Binder variants against a bacterial cofactor-biosynthesis domain

Target, a bacterial dinitrogenase iron-molybdenum cofactor biosynthesis domain-containing protein: MKIAIPLAEGKLTAHFGHCASFALVEVDDQTKNIIKREDIAAPPHEPGLLPPWLAKQGANMIIAGGMGQRAQQLFAEQGIQVVVGAPVETPEKLITDFFAGSLQTGDNLCDH
Starting binder, an 87-residue minibinder: YNFSRRQMRKIMHIYEELREWLERSPRAIRFFVRILKAGDMRELRNNFREAVQISADEFGHRLNDDMIEFIIDLLIFWLREWVRRNQ

In silico complex, binder last:
Amino acid sequence: MKIAIPLAEGKLTAHFGHCASFALVEVDDQTKNIIKREDIAAPPHEPGLLPPWLAKQGANMIIAGGMGQRAQQLFAEQGIQVVVGAPVETPEKLITDFFAGSLQTGDNLCDH
Amino acid sequence: YNFSRRQMRKIMHIYEELREWLERSPRAIRFFVRILKAGDMRELRNNFREAVQISADEFGHRLNDDMIEFIIDLLIFWLREWVRRNQ
């Protein structure tokens, strides 16, 4: 499977629609080991662009800090599983912790 | 409207991103200009509201109704000026 993680300075950024790049991390479905990581530039902002754009990149999941309900629905319509509330960590640590069941997710990091 | 510094930061972020989108997208700007020139302000506001709400969700910003309406006001003001300049 392929997991998308919005980046700032090598770590997850809380605001996925405002990021300059994504890490696309390919994970072995059986072992859950990271096979490879590719960082790609995000397109300029356009409302609703990112879900279909990430689907075209082959993403099956996105791990994000904050994401409102409309955006979550748009990802779901593309078949992309959404994990919200993830901490500011490296893509590798987030993915390792997620599959180990130790990823501590807080409340959705939508800025109140 | 009486917005905190934090609220105003969110407002300006969403406004600026949407304005830049409209400036670089001939398809988007023509869509909104057509509605503006038709005089259907309810349709214009509803379409801007949808764009604002989607962008807020993507940026992880929680907005109250006053913030949303104020962003729409800024966008409509900008759009009217854009039309005047491009006559």
């Amino acid at each position: 499977m392929k997991i998308a993680i919005p980046l700032a300075e090598g770590k997850l950024t809380a605001h996925f629609g405002h990021c300059a790049s994504f890490a696309l991390v390919e994970v072995d479905d059986q072992t859950k080991n990271i096979i490879k990581r590719e960082d790609i530039a995000a397109p300029p902002h356009e409302p609703g662009l990112l879900p279909p754009w990430l689907a075209k990149q082959g993403a099956n999941m996105i791990i994000a800090g904050g994401m409102g309900q409309r955006a979550q629905q748009l990802f779901a319509e593309q078949g992309i599983q959404v994990v919200v509330g993830a901490p500011v960590e490296t893509p590798e640590k987030l993915i390792t912790d997620f599959f180990a069941g130790s990823l501590q997710t807080g409340d959705n990091l939508c800025d109140h | 409207y009486n917005f905190s510094r934090r609220q105003m930061r969110k407002i300006m972020h969403i406004y600026e991103e949407l304005r830049e989108w409209l400036e670089r997208s001939p398809r988007a700007i023509r869509f909104f200009v057509r509605i503006l020139k038709a005089g259907d302000m309810r349709e214009l506001r509803n379409n801007f509201r949808e764009a604002v709400q989607i962008s807020a969700d993507e940026f992880g910003h929680r907005l109250n109704d006053d913030m949303i309406e104020f962003i729409i006001d800024l966008l409509i003001f900008w759009l009217r000026e854009w039309v005047r300049r491009n006559q």

The target's name links it to the making of the metal cofactor of nitrogenase, and the sequence shown may be one domain of a longer protein. The binding site is built mostly from loops. One stretch runs from A14 to H18, another from P44 to G48, a third from G66 to G68, and the last from N108 to H112 near the end of the chain. Helical residues L49, Q69, R70, A71 and L74 complete it. The surface is mixed: histidines at H15, H18 and H45, a greasy patch around P47, a positive charge at R70 and a negative one at D111.

The starting binder meets this site with its first and third helices and the loop that follows the third. On helix 1, K10 pairs with the target's D111, H13 sits against H18, E17 against H45, L18 against P47, W21 against E46 and P47, and R24 near P44 and H45. On helix 3, Q53 through F59 run along the target's glycine-rich loops, R70, H45 and P47. G60, in the loop, makes a backbone-to-backbone hydrogen bond with D111. Everything below, structures and outcomes alike, is computed by models, and no effect has been tested at the bench.

I54L + S55T + H61Y on the target: probable improvement, and a plain one. In the starting binder I54 touches only the target's P47, S55 hydrogen-bonds to H45, and H61 makes only slight contact with H15 and D111. In the variant L54 reaches P47, G48, R70, A71 and L74, T55 rests against H45 without the hydrogen bond, and Y61 lies against H15. The wider nonpolar contact of L54 may contribute, but the three edits arrive together and none can be credited alone. This variant becomes the current lead.

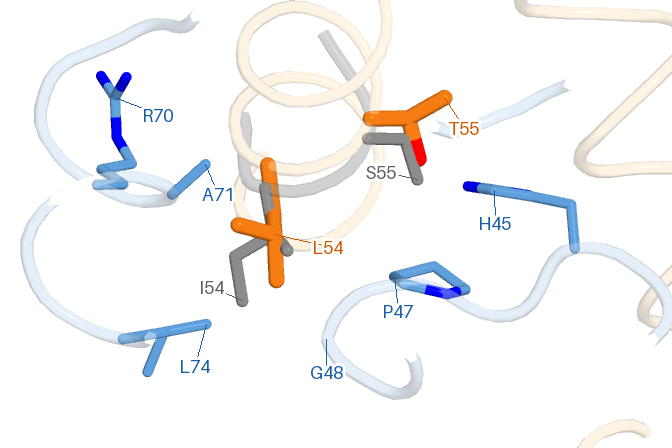
Close-up of I54L and S55T, with the old side chains gray, the new ones orange and the target's H45, P47, G48, R70, A71 and L74 blue. Each close-up shows one of several predicted models, with close polar atoms joined by dashes; a bond that most other predictions lack is treated as absent in the text.

Next, on helix 3: D57Y is expected to weaken the complex with the target, and by a large margin. In the current lead D57 is a busy residue. It shares a backbone-to-backbone hydrogen bond with the target's G68, its side chain bonds to the backbone of R70, and its negative charge pairs with R70's positive one. The model finds no trustworthy placement for Y57, so its new contacts can't be read. A likely reason for the drop is that tyrosine is much larger and brings no charge to offer R70. The current lead stays as it was.

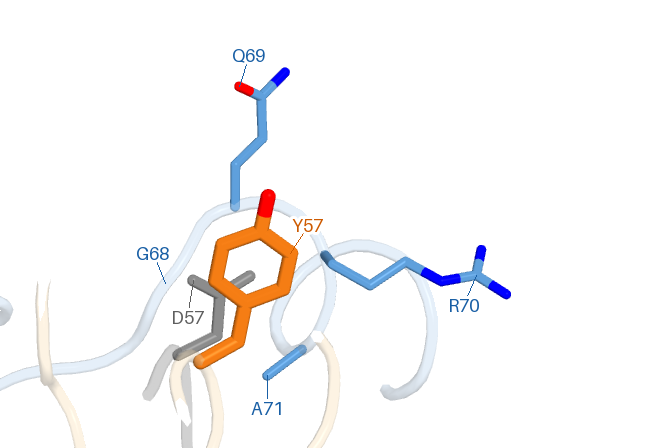
Close-up of D57Y beside the target's G68, Q69, R70 and A71.

Versus the current lead, E17D is predicted to bind better, by a plain margin. The edit shortens an acidic side chain on helix 1 and keeps its charge. E17 hydrogen-bonds to the target's H18, whereas D17 hydrogen-bonds to H45 and also rests against it. Elsewhere, the binder's Q53 picks up a hydrogen bond to the target's R70. The shorter acid may simply suit the space beside H45 better, though the gain at Q53 could also play a part. E17D is carried forward, so the current lead now has D17.

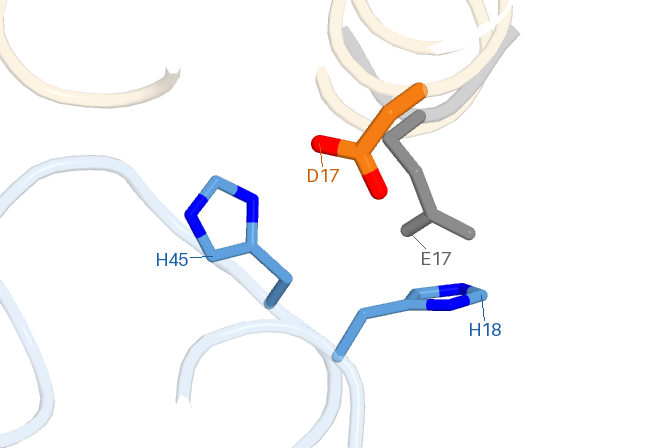
Close-up of E17D beside the target's H18 and H45.

Status of E58K: predicted affinity falls far below that of the current lead. E58, on helix 3, is tied to the target at several points. Its side chain hydrogen-bonds to H45 and to the backbone of G48, its backbone bonds with that of G17, and it lies against F16 and P47. K58 has no reliable modelled position, so there are no new contacts to compare. The edit turns a negative charge into a positive one, and losing the acid that holds H45 and G48 is a plausible cause. The edit is dropped.

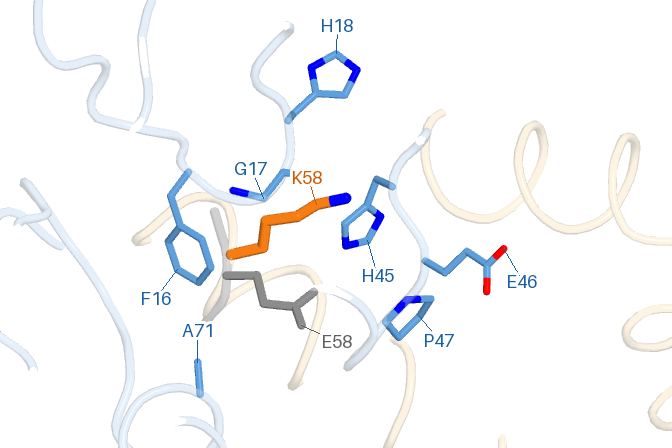
Close-up of E58K, with the variant laid onto the earlier design's pose, beside the target's F16, G17, H18, H45, E46, P47 and A71.

In the R62K variant, the modelled interaction with the target is about the same as before. R62 sits in the loop after helix 3, against the target's C110, D111 and H112, with a backbone-to-backbone hydrogen bond to D111 and another hydrogen bond to H112. K62 keeps contact with C110 and H112 but loses both bonds, and the binder's K10 loses its salt bridge with D111. On paper that is a real loss, yet the prediction hardly moves. Perhaps the positive charge, which both side chains carry, matters more here than the exact bonds. The current lead keeps R62.

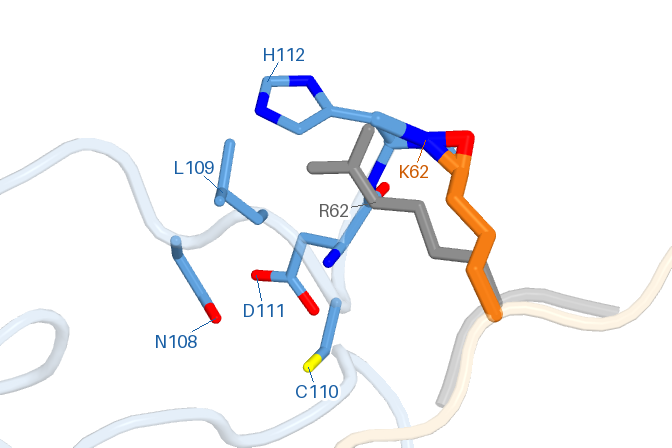
Close-up of R62K beside the target's N108, L109, C110, D111 and H112.

The binder now carries G60R, and is predicted to underperform the current lead, by a plain margin. G60 has no side chain, and its one listed contact is the backbone-to-backbone hydrogen bond with the target's D111. R60 keeps that bond and adds more: it lies against A14, G66, L109 and C110, and its side chain bonds to the backbone of L109. The binder's R6 also gains a bond to the backbone of H112, while Y61 loses its contact with H15. More contacts do not bring a better prediction here, possibly because a long, charged side chain is too much for this spot. G60 stays.

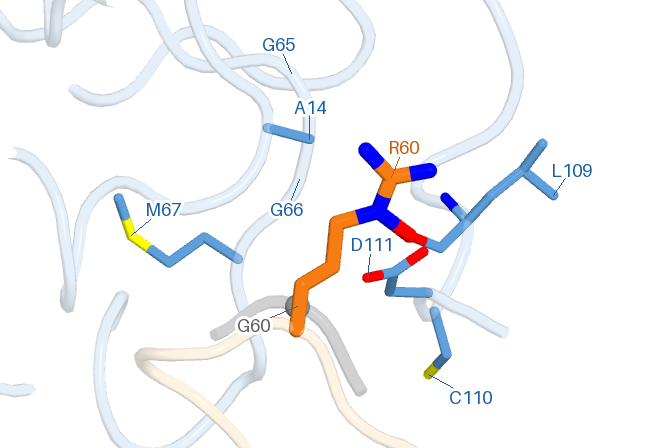
Close-up of G60R beside the target's A14, G65, G66, M67, L109, C110 and D111.

L18Y on the target: probable impairment, and a large one. L18 is a helix 1 residue whose listed contact is the target's P47. Y18 still rests against P47, so the direct contact survives. The only other listed change is that the binder's R24 no longer touches the target's P44. That seems too little to account for such a drop, and the contacts leave it mostly unexplained. One possibility is that tyrosine's polar hydroxyl is unwelcome in this position. The current lead keeps L18.

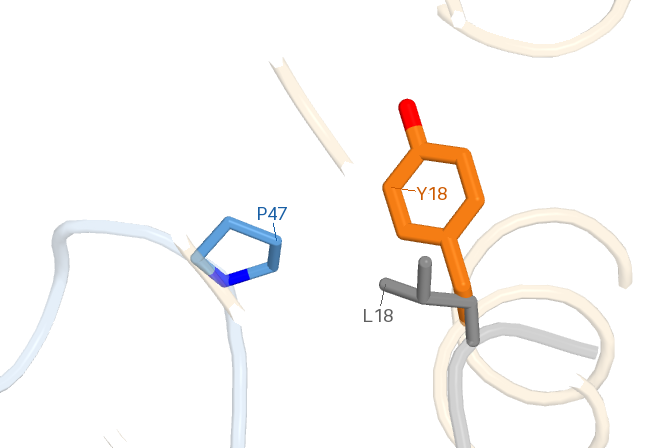
Close-up of L18Y beside the target's P47.

A triple edit follows: A51E + F59M + R62K is expected to weaken the complex with the target, again by a large margin. A51 only grazes the target's P47, and E51 does the same. F59, at the end of helix 3, lies against G17, H18 and H45 while its backbone bonds to H15. M59 keeps the backbone bond and the contact with H18 but loses G17 and H45. K62 makes only slight contact with C110 and D111, and the binder's D57 stops resting against R70. R62K alone is about neutral, so suspicion falls on the other two edits or on the combination. This variant can't separate them, and none of its edits is kept.

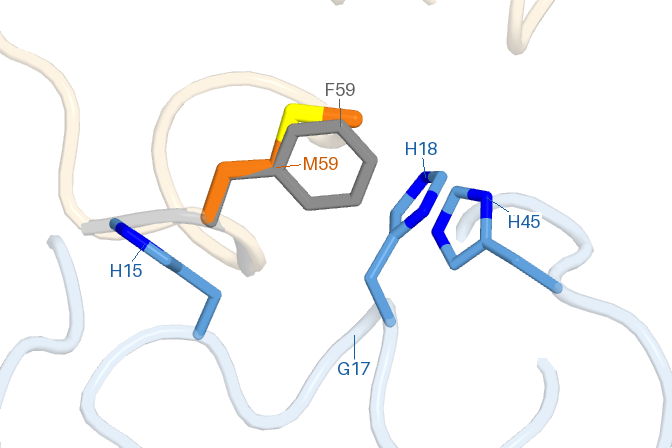
Close-up of F59M beside the target's H15, G17, H18 and H45.

Versus the current lead, D17Y is predicted to bind far worse. D17 hydrogen-bonds to the target's H45 and rests against it. Y17 also touches H45, adds P47, and bonds to the backbone of E46, so the position itself looks busier. Its neighbours pay for it: the binder's R24 loses P44, L54 loses A71, and T55 loses H45. The likely reading is that a large, uncharged ring replaces a small acid and upsets the packing around it. D17 stays.

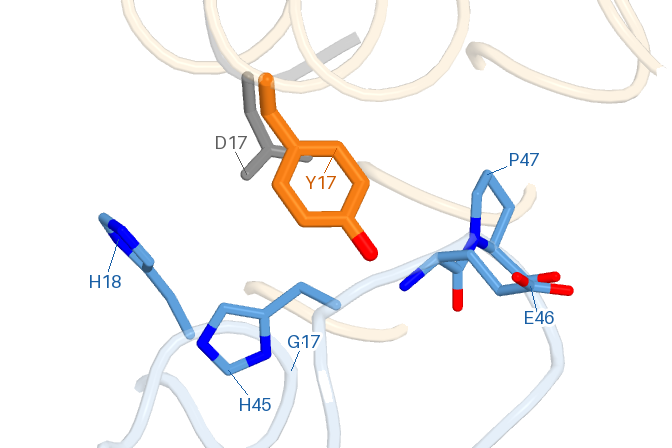
Close-up of D17Y beside the target's G17, H18, H45, E46 and P47.

Status of G60L: predicted affinity is diminished versus the current lead, by a plain margin. L60 lies against the target's A14, G66 and M67. Its backbone now bonds with that of H112, in place of the bond G60 makes with D111. Two binder neighbours lose ground as well, L54 from A71 and Y61 from H15. As with the arginine, new side-chain contacts come with a poorer prediction, which suggests that bulk is the trouble at this position. G60 remains in the current lead.

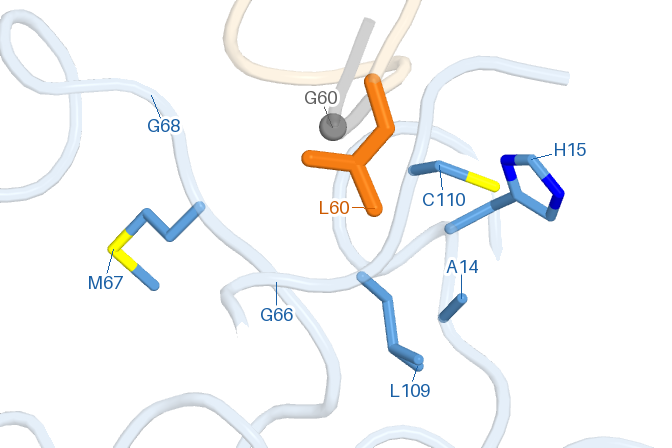
Close-up of G60L beside the target's A14, H15, G66, M67, G68, L109 and C110.

In the G60N variant, the predicted interaction with the target is largely preserved, about level with the current lead. N60 touches G66 but loses the backbone bond with D111. The binder's Y61 also leaves H15, and R62 leaves H112. Given those losses, the level result is a little surprising, and it hints that the D111 bond is not decisive by itself. Asparagine is smaller than arginine or leucine, which may be why it is better tolerated. The edit brings no gain and is not carried forward.

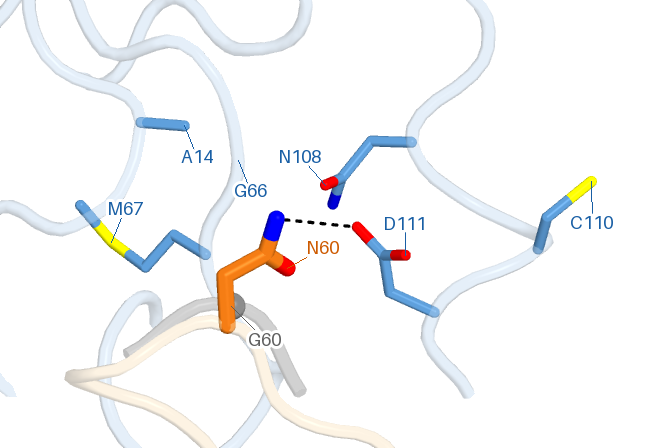
Close-up of G60N beside the target's A14, G66, M67, N108, C110 and D111.

With F59Y in place, the binder is predicted to underperform the current lead, by a plain margin. The edit adds one hydroxyl to the ring of F59. The listed contacts are identical before and after: the side chain lies against the target's G17, H18 and H45, and the backbone bonds to H15. The contacts therefore don't explain the result. A cautious guess is that the extra polar group is costly where the plain ring is well suited. F59 stays.

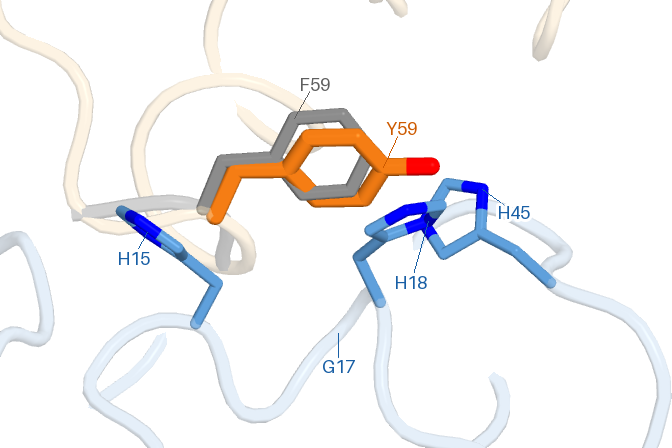
Close-up of F59Y beside the target's H15, G17, H18 and H45.

L18F on the target: probable wash. L18 rests against the target's P47, while F18 has no steady contact with the target at all. The prediction holds level even so, which suggests that the P47 contact from this position adds little. Phenylalanine differs from the tyrosine tried earlier only by the missing hydroxyl, so the pair fits the idea that polarity, more than ring size, is the problem at position 18. The edit is not carried forward, and L18 remains.

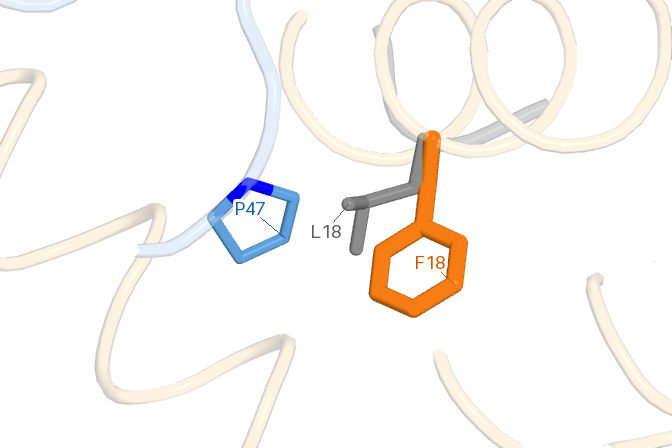
Close-up of L18F beside the target's P47.

Back at position 59, F59T is expected to weaken the complex with the target, by a large margin. T59 keeps the backbone bond to H15 and the contact with H18 but loses G17 and H45. The binder's D17 gains a hydrogen bond to H18, while three links to the target's D111 disappear: the salt bridge from R6, the bond from K10 to its backbone, and the backbone-to-backbone bond from R62. A small, partly polar side chain probably can't fill the space of a phenyl ring. F59 stays.

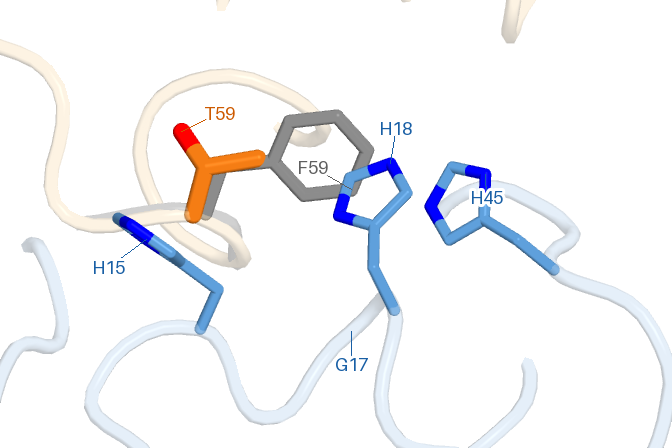
Close-up of F59T beside the target's H15, G17, H18 and H45.

Versus the current lead, G60A is predicted to bind better, by a plain margin. A60 keeps the backbone-to-backbone bond with the target's D111 and adds contact with G66 and C110. The one listed loss is the binder's R24 moving off P44. Alanine adds a single methyl group, perhaps enough to gain some nonpolar contact without the bulk of leucine or arginine. G60A is carried forward, and the current lead now has A60.

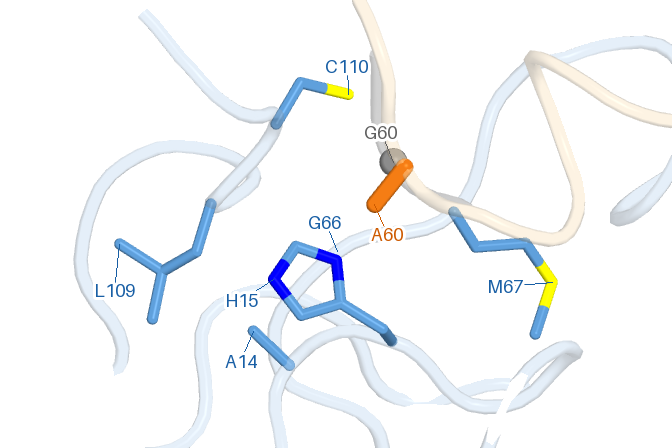
Close-up of G60A beside the target's A14, H15, G66, M67, L109 and C110.

Status of M12R: predicted affinity is retained from the current lead, with no clear change. Position 12 is on helix 1, and neither M12 nor R12 has a steady contact with the target. The listed shifts are elsewhere: the binder's R24 regains P44, and Y61 loses D111. A residue that doesn't touch the target has little direct say in binding, which fits the flat result even though the edit adds a positive charge. M12 is kept.

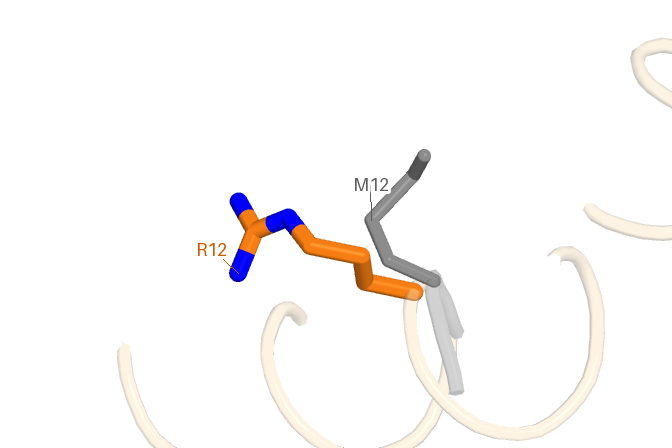
Close-up of M12R, where no target residue is close enough to be drawn.

In the E43L variant, the interaction with the target is predicted to be about as strong as before. Position 43 is on helix 3 but away from the interface, and neither E43 nor L43 makes a steady contact. No other contact change is listed. Swapping a charged side chain for a greasy one makes little difference to predicted binding here, probably because the target isn't within reach. The current lead keeps E43.

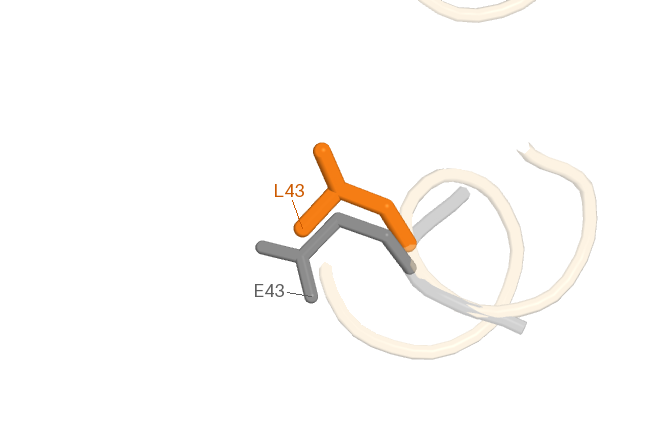
Close-up of E43L, where no target residue is close enough to be drawn.

Now the binder carries L18E + R24K + E58F, and is predicted to fall far short of the current lead. Before the edits, L18 rests against the target's P47, the side chain of R24 bonds to the backbone of H45, and E58 holds H45, G17 and G48 while touching F16 and P47. None of the three new side chains has a placement the model can vouch for. Losing the acid at position 58 is a plausible part of the damage, since E58K also does badly, but the three edits aren't separated. The variant is dropped.

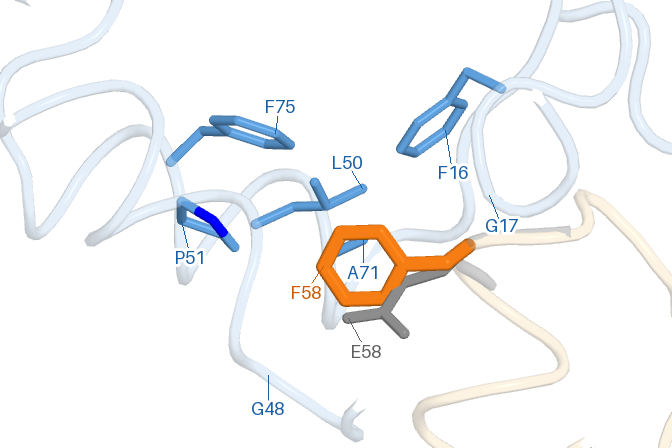
Close-up of E58F beside the target's F16, G17, G48, L50, P51, A71 and F75.

The best design overall is therefore the one with A60. It differs from the starting binder by E17D + I54L + S55T + G60A + H61Y, and it is predicted to bind far better than that start.

Final binder: YNFSRRQMRKIMHIYEDLREWLERSPRAIRFFVRILKAGDMRELRNNFREAVQLTADEFAYRLNDDMIEFIIDLLIFWLREWVRRNQ

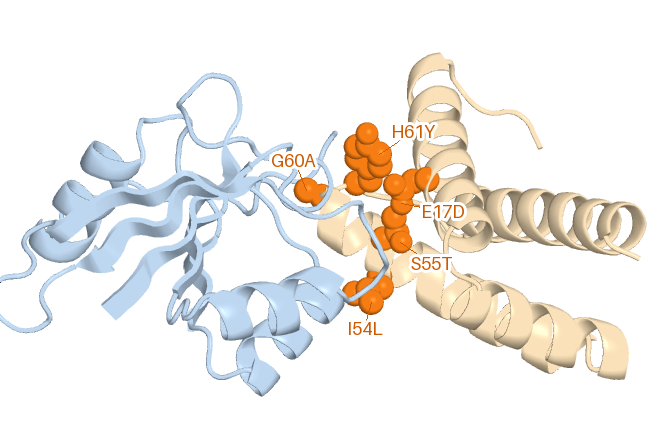
The whole final complex, with the target pale blue, the binder pale orange and the side chains that differ from the start shown as orange spheres.

Taken together, the predictions favor a binder that holds this target through the end of helix 3 and the loop after it, with helix 1 in support. At position 58 they favor an acid, which reaches the target's H45 and G48; lysine does badly alone, and phenylalanine does badly in company. At position 57 aspartate suits the backbone and charge of R70, though tyrosine is the only replacement tried. Position 59 wants phenylalanine against G17, H18 and H45. Tyrosine and threonine both cost binding there, and methionine appears only in a poor triple.

Position 60 wants something small. Alanine is favored over glycine, asparagine is about level with glycine, and leucine and arginine are worse despite touching more of the target. Position 17 wants a short acid beside H45, not a bulky ring. Position 18 accepts leucine or phenylalanine but not tyrosine, and glutamate there is seen only in a poor triple. Position 62 accepts arginine or lysine.

Leucine at 54, threonine at 55 and tyrosine at 61 are favored as a set, with their separate shares unknown. K10, H13, W21 and Q53 also touch the target but are never varied, so their importance is an open question. Positions 12 and 43 lie off the interface, and the single edit tried at each changes little. The broader caution is against counting contacts: several variants gain them and are still predicted to bind worse. What this target seems to want is a close fit, with small residues where space is tight, acids near H45 and R70, and a plain aromatic ring at position 59.